The binder covers a surface of a SWIM-type domain-containing protein from Myida where a helix bearing aromatic and acidic side chains lies beside a patch of strands and loops. The binder is a 125-residue nanobody, numbered sequentially rather than by an antibody scheme. Every structure and effect on binding described here comes from computation, not experiment.

Target sequence: MIVIRTSNICQELMPEFQMPATSFYKDVNTNMKMAPVDREKANVYMEWYGVEFDQLVTSLYGDKFLLYLRTFSSDNLCYVKSSCRAEMKKKMYYVVDISFTKHGFVHEAQCECGAGEGPFVHCKHVRTVLYACVKFVQSGEVKVGSSCTEKLQSFH

Starting nanobody: QVQLVESGGGLVQAGGSLRLSCAASGRGSSAPVFGWFRQAPGKEREFVAAIDISFVSTYYADSVKGRFTISRDNAKNTVYLQMNSLKPEDTAVYYCAAGRPGRTGYGSPGEYDYWGQGTQVTVSS

At the start, the binder's CDR1 loop meets target Glu47 and Trp48 on the helix, CDR2 lies against target Leu77, Thr101, His103, Phe105 and His107, and CDR3 reaches target Tyr45, Trp48 and Phe120. Each step mutates the baseline, meaning the best design so far.

## Step 1: S54N

The binder is modified through S54N, and its predicted affinity falls. In CDR2, Ser54 rests on target Phe105 and makes a backbone hydrogen bond to target Thr101. The variant has no reliable pose, so it is only an inference that the larger amide crowds this spot.

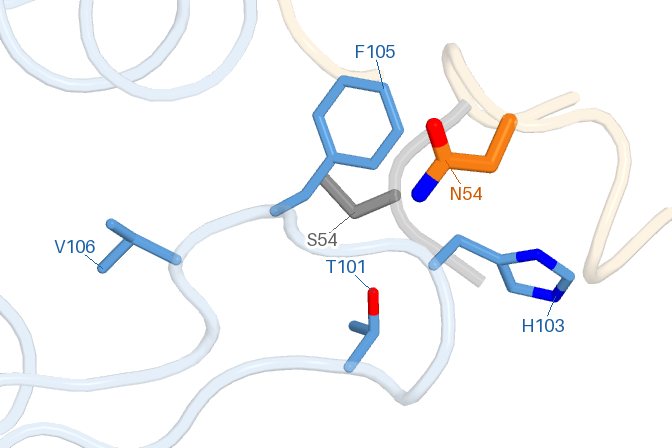
S54N laid onto the baseline pose near target Thr101 and Phe105, with the old side chain gray, the new one orange and target residues blue. Each close-up shows one of several predicted models, with close polar atoms joined by dashes; only those that persist from model to model count as bonds in the text.

## Step 2: S30Y/G99W

With S30Y/G99W, the binder is predicted to bind more weakly than the baseline. Ser30 in CDR1 hydrogen-bonds to target Glu47, while Gly99 in CDR3 grazes target Trp48. Large rings may be hard to accommodate here, but the variant cannot be placed with confidence and neither mutation is tested alone.

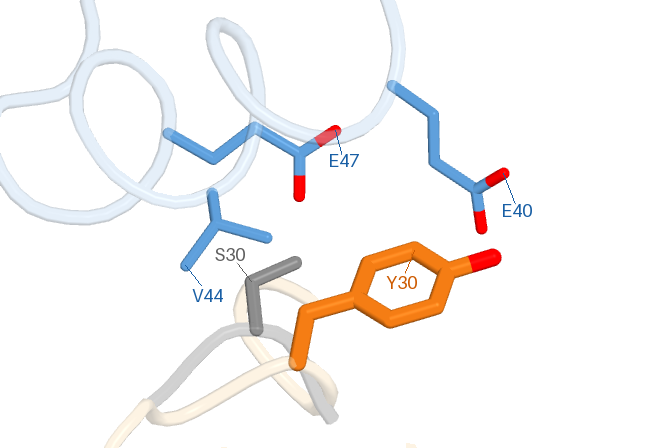
S30Y beside target Glu40, Val44 and Glu47.

## Step 3: G99P/G102D

The modelled interaction of the G99P/G102D variant loses strength against the baseline. These CDR3 glycines only brush target Trp48 and Met14, respectively, and their replacements' contacts are uncertain. Glycine permits unusual backbone angles, so the cost may lie in loop shape.

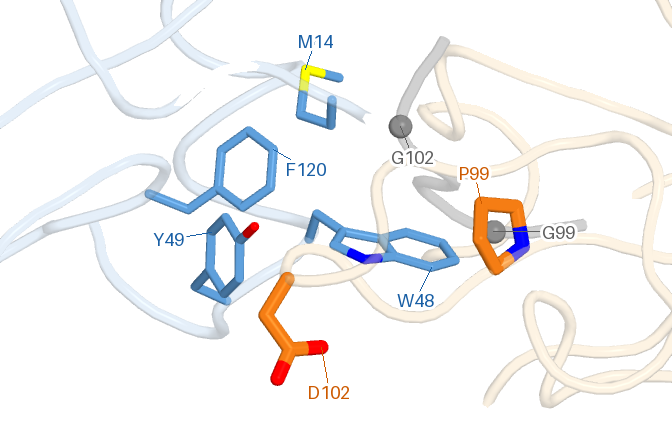
G99P/G102D laid onto the baseline pose, with target Met14, Trp48, Tyr49 and Phe120.

## Step 4: F55S

The mutation is F55S, and computed affinity drops. Phe55 in CDR2 lies against target Leu77, Thr101 and His107. No dependable pose emerges for the variant, but a small, polar serine would presumably leave much of that patch uncovered.

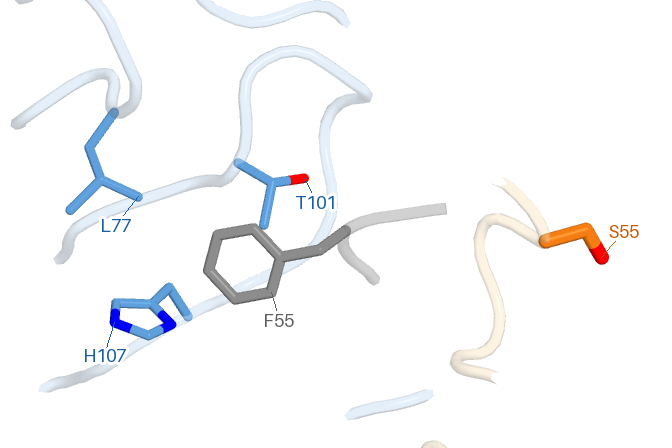
F55S laid onto the baseline pose, with target Leu77, Thr101 and His107.

## Step 5: S30L/Y59T

Carrying S30L/Y59T, the binder is expected to bind more strongly than the baseline. Leu30 packs against target Glu47 in place of the serine's hydrogen bond. The pose shifts, and binder Arg100 gains a hydrogen bond to the backbone of target Val106. Position 59 in CDR2 has no stable target contact before or after, which makes leucine the likelier contributor, though the two are not separated. Both mutations enter the baseline.

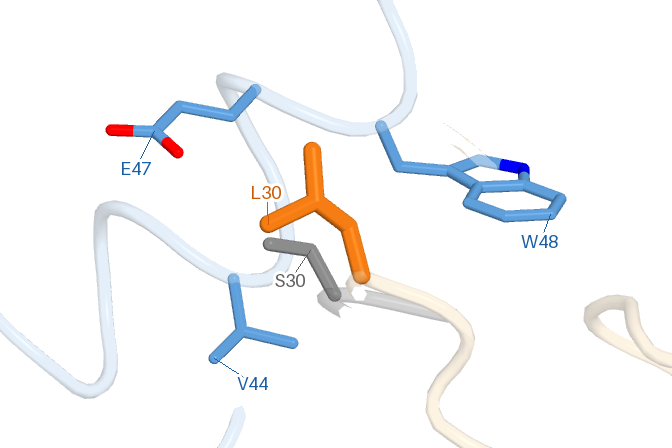
S30L beside target Val44, Glu47 and Trp48.

## Step 6: L30G/F55L

The predicted interaction of the L30G/F55L variant is far weaker than the baseline's. Glycine removes the side chain that rests on target Glu47, and leucine replaces the flat ring against target Leu77, Thr101 and His107. Lost packing at either site could be responsible, but the variant's pose is unresolved.

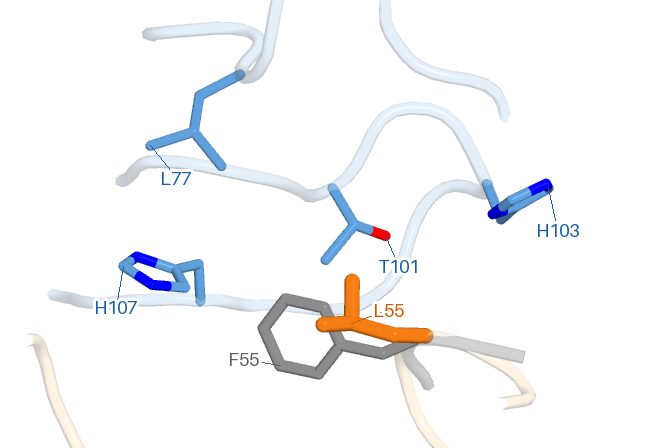
F55L among target Leu77, Thr101, His103 and His107.

## Step 7: L30E

The binder is changed by L30E alone, and its predicted affinity falls sharply. Where Leu30 packs against target Glu47, glutamate would bring like charges together. Repulsion is a reasonable inference, although there is no trustworthy pose to confirm it.

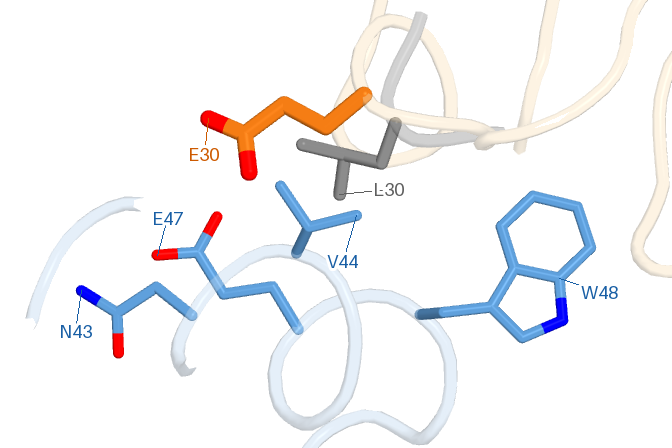
L30E laid onto the baseline pose, with target Asn43, Val44, Glu47 and Trp48.

## Step 8: L30F/F55D

With L30F/F55D, computed binding is much weaker than the baseline's. A bulkier ring replaces the leucine at target Glu47, and a short acid replaces the ring at target Leu77, Thr101 and His107. The new contacts are unknown. Burying charge beside Leu77 would probably be costly, but either mutation may contribute.

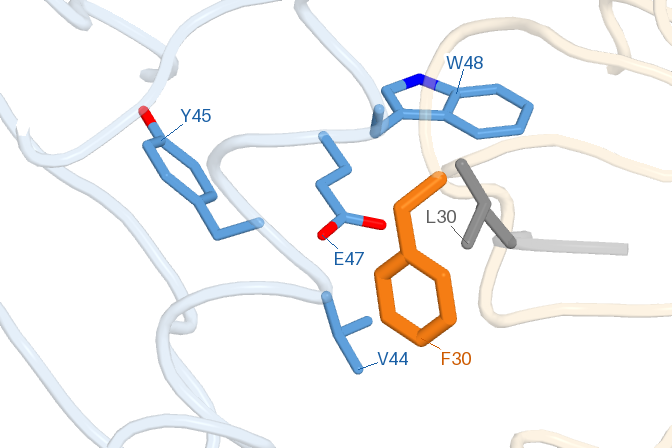
L30F laid onto the baseline pose, with target Val44, Tyr45, Glu47 and Trp48.

## Step 9: R100E

The modelled interaction of the R100E variant loses a great deal of strength. In the baseline, Arg100 of CDR3 lies against target Tyr45, Tyr49 and Phe120 and hydrogen-bonds to the backbone of target Val106. Glutamate is shorter, cannot donate that bond and lacks the positive charge that suits aromatic faces. These are plausible causes only, as the variant has no settled pose.

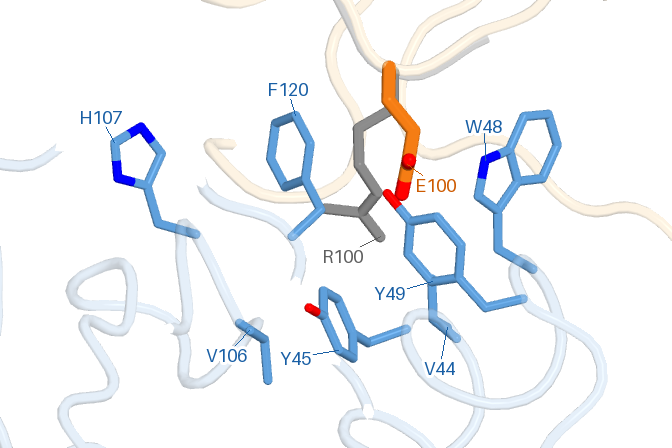
R100E laid onto the baseline pose, with target Tyr45, Trp48, Tyr49, Val106 and Phe120.

## Step 10: R27G/V56I

The mutations are R27G/V56I, and expected affinity declines. Arg27 in CDR1 skims target Glu47, Trp48 and Gly50, whereas glycine skims only Glu47 and Trp48. In CDR2, Ile56 sits against target His103 just as valine does. The pose shifts, but these small contact changes do not clearly explain the loss.

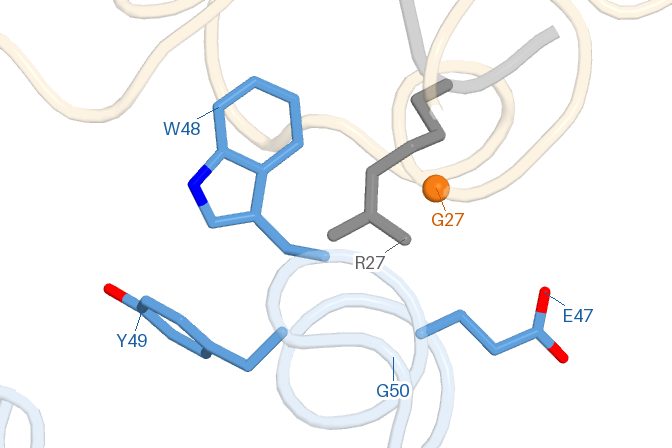
R27G beside target Glu47, Trp48, Tyr49 and Gly50.

## Step 11: A31M/A98L

The A31M/A98L binder is predicted to bind more weakly than the baseline. Ala31 in CDR1 packs against target Trp48, which Ala98 in CDR3 touches lightly. Longer side chains might hold the loops away from that ring, though the variant's placement is too uncertain to tell.

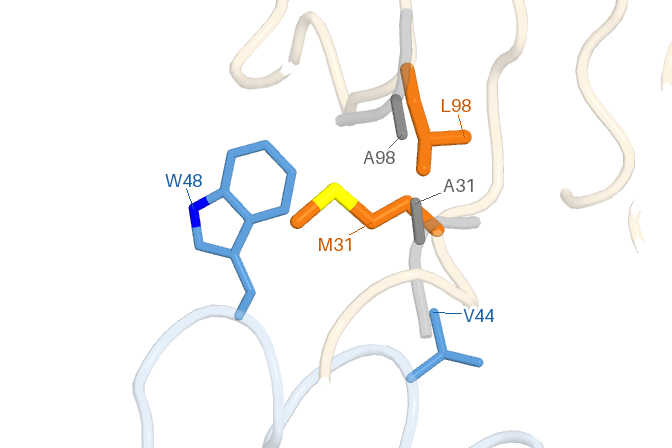
A31M/A98L beside target Val44 and Trp48.

## Step 12: G105R

The computed interaction of the G105R variant gains greatly in strength over the baseline. Neither glycine nor arginine at this CDR3 position keeps a steady contact with the target, so the effect appears indirect, perhaps through loop conformation.

As the pose shifts, the backbone of binder Gly28 gains a hydrogen bond to target Glu47, and binder Pro101 settles against target Tyr45 and Trp48. Binder Arg100 gives up its packing on target Tyr49 and its bond to target Val106. G105R is carried forward.

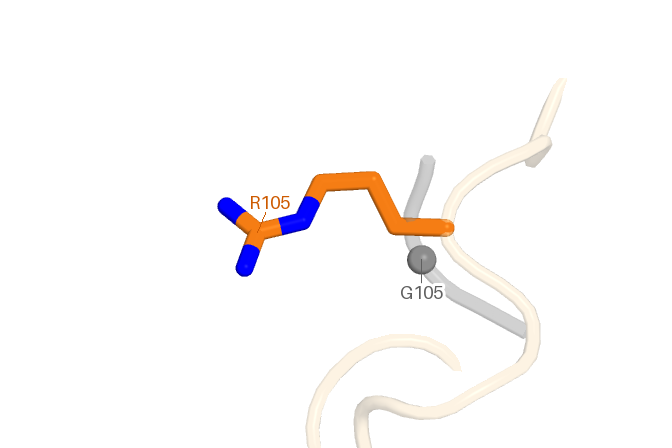
G105R, with no target residue near enough to draw.

## Step 13: P32Y/S54Q

The binder is modified through P32Y/S54Q, and its predicted affinity falls steeply. Pro32 in CDR1 touches target Val44; tyrosine also reaches target Tyr45 and Val106 and hydrogen-bonds to the latter's backbone. Gln54 keeps the backbone bond to target Thr101, packs there instead of on Phe105, and bonds to target His107.

Meanwhile, target Glu47 loses its bond with binder Gly28 and its packing with binder Leu30. The larger side chains seem to win local contacts at the expense of CDR1's fit on the helix.

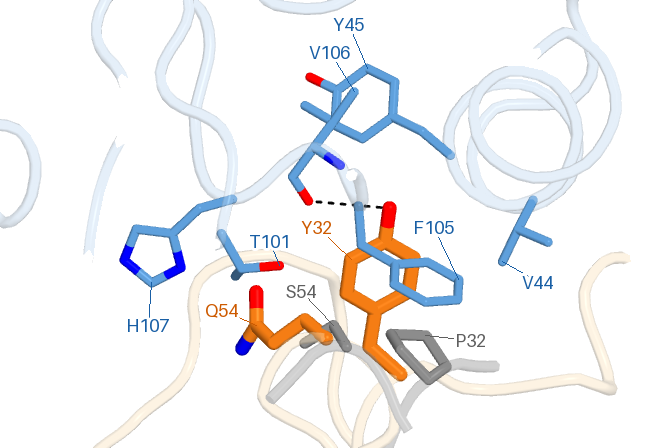
P32Y/S54Q with target Val44, Tyr45, Thr101, Phe105, Val106 and His107.

## Step 14: A31S/S54L

With A31S/S54L, the binder is expected to bind far more weakly than the baseline. Ser31 would put a hydroxyl where alanine meets target Trp48, and Leu54 would add bulk at target Thr101 and Phe105. No reliable pose is available. Every larger residue tried at binder position 54 accompanies a loss, suggesting limited room, although only S54N is tested alone.

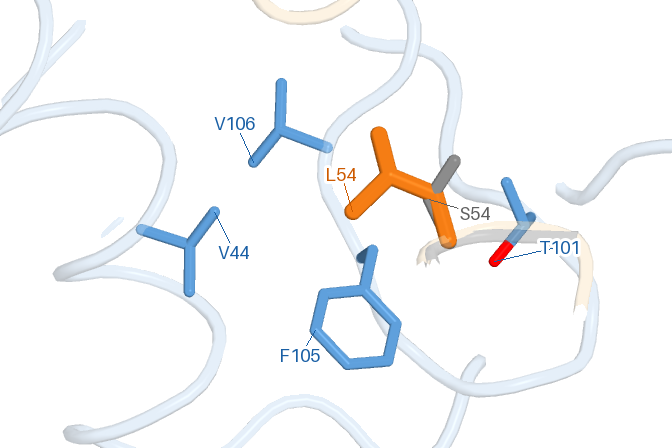
S54L laid onto the baseline pose, with target Val44, Thr101, Phe105 and Val106.

## Step 15: S29Y/Y114A

The modelled interaction of the S29Y/Y114A variant gains strength over the baseline. Ser29 in CDR1 hardly reaches target Glu47, whereas Tyr29 packs against it and makes a backbone hydrogen bond to it. The backbone of binder Leu30 now bonds to Glu47 too, and backbone amides are good partners for a carboxylate.

In CDR3, Ala114 loses the tyrosine's contact with target Trp48, but binder framework residue Val2 comes to rest on that ring and may compensate. The credit cannot be divided, and both mutations join the baseline.

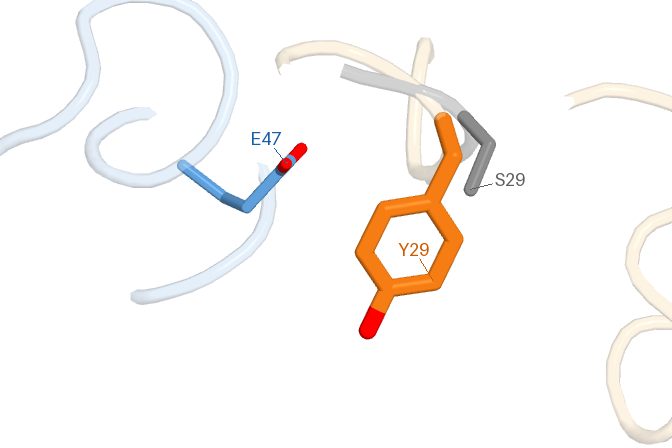
S29Y beside target Glu47.

## Step 16: G28N

The mutation is G28N, and computed affinity drops heavily. Gly28 bonds through its backbone to target Glu47; asparagine instead packs against target Trp48 and bonds to that residue's backbone. Binder Leu30 also loses its bond to Glu47, and binder Arg27 its packing on target Gly50. Glycine probably allows the close fit of this stretch of CDR1.

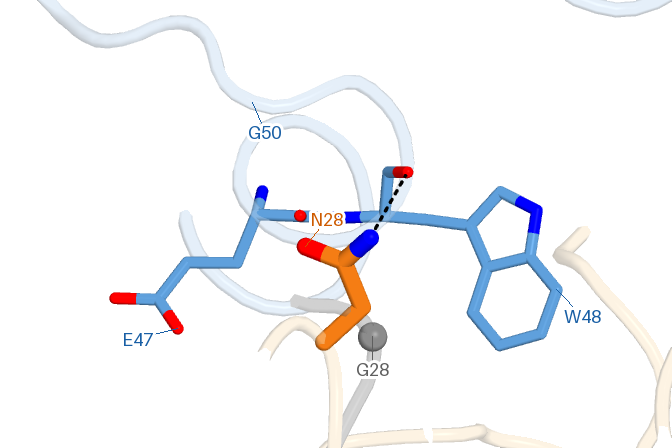
G28N beside target Glu47, Trp48 and Gly50.

## Step 17: R100W

Carrying R100W, the binder is predicted to bind much more weakly than the baseline. Arg100 now rests on target Trp48, and tryptophan extends that contact to target Val44, Tyr45 and Phe120. However, the pose moves, binder Pro101 leaves target Tyr45 and Trp48, and binder Leu30 loses its bond to target Glu47. The rigid ring appears to displace more useful contacts than it adds.

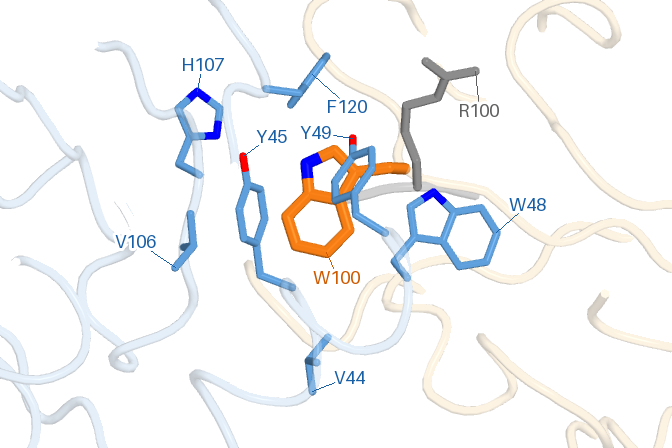
R100W among target Val44, Tyr45, Trp48 and Phe120.

## Step 18: G26S/G102P

The predicted interaction of the G26S/G102P variant weakens greatly against the baseline. Gly26 in CDR1 grazes target Glu47, and Gly102 in CDR3 shares a backbone-to-backbone hydrogen bond with target His107. Neither replacement holds a steady contact.

In the shifted pose, binder Tyr29 gains packing on target Trp48, but binder Val2, Arg27 and Gly28 lose their respective contacts with target Trp48, Gly50 and Glu47. Proline's rigid backbone and missing amide hydrogen could explain this, though G26S may share the responsibility.

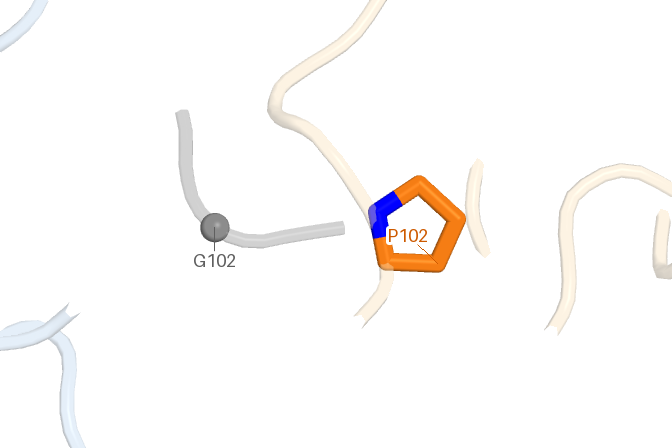
G102P, with the old binder laid onto the new pose and no target residue near enough to draw.

## The resulting design

The best design is the one from step 15, which carries S29Y/S30L/Y59T/G105R/Y114A. It is predicted to bind far more strongly than the starting nanobody, and its interface is modelled with confidence.

Final sequence: QVQLVESGGGLVQAGGSLRLSCAASGRGYLAPVFGWFRQAPGKEREFVAAIDISFVSTTYADSVKGRFTISRDNAKNTVYLQMNSLKPEDTAVYYCAAGRPGRTRYGSPGEYDAWGQGTQVTVSS

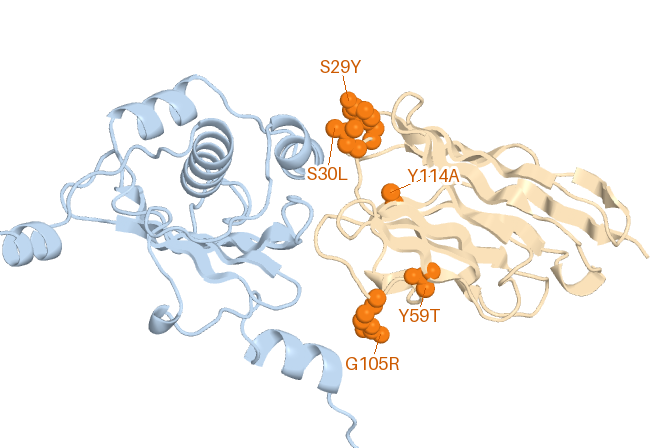
The whole final complex, with the target pale blue, the binder pale orange and side chains that differ from the start as orange spheres.

## What this target wants

On the helix, the predictions favor a CDR1 that offers target Glu47 the backbone of binder residues 28 to 30, with glycine at 28 and packing side chains, here tyrosine and leucine, at 29 and 30. Target Trp48 is surrounded by binder Val2, Ala31, Arg100, Pro101 and Asp113, while binder Pro32 and Ile53 cover target Val44.

On the strands and loops, they favor a small serine at binder position 54 and phenylalanine at 55, spanning target Leu77, Thr101 and His107. Binder Val56 covers target His103, and Gly102 pairs with the backbone of target His107. Arginine at binder position 105 helps without a steady contact of its own.

The predictions argue against acidic residues at binder positions 30 and 100, against losing the ring at 55, and against extra bulk at 28, 54 or 100. A side chain that adds contacts locally is a poor trade when it loosens CDR1's hold on target Glu47.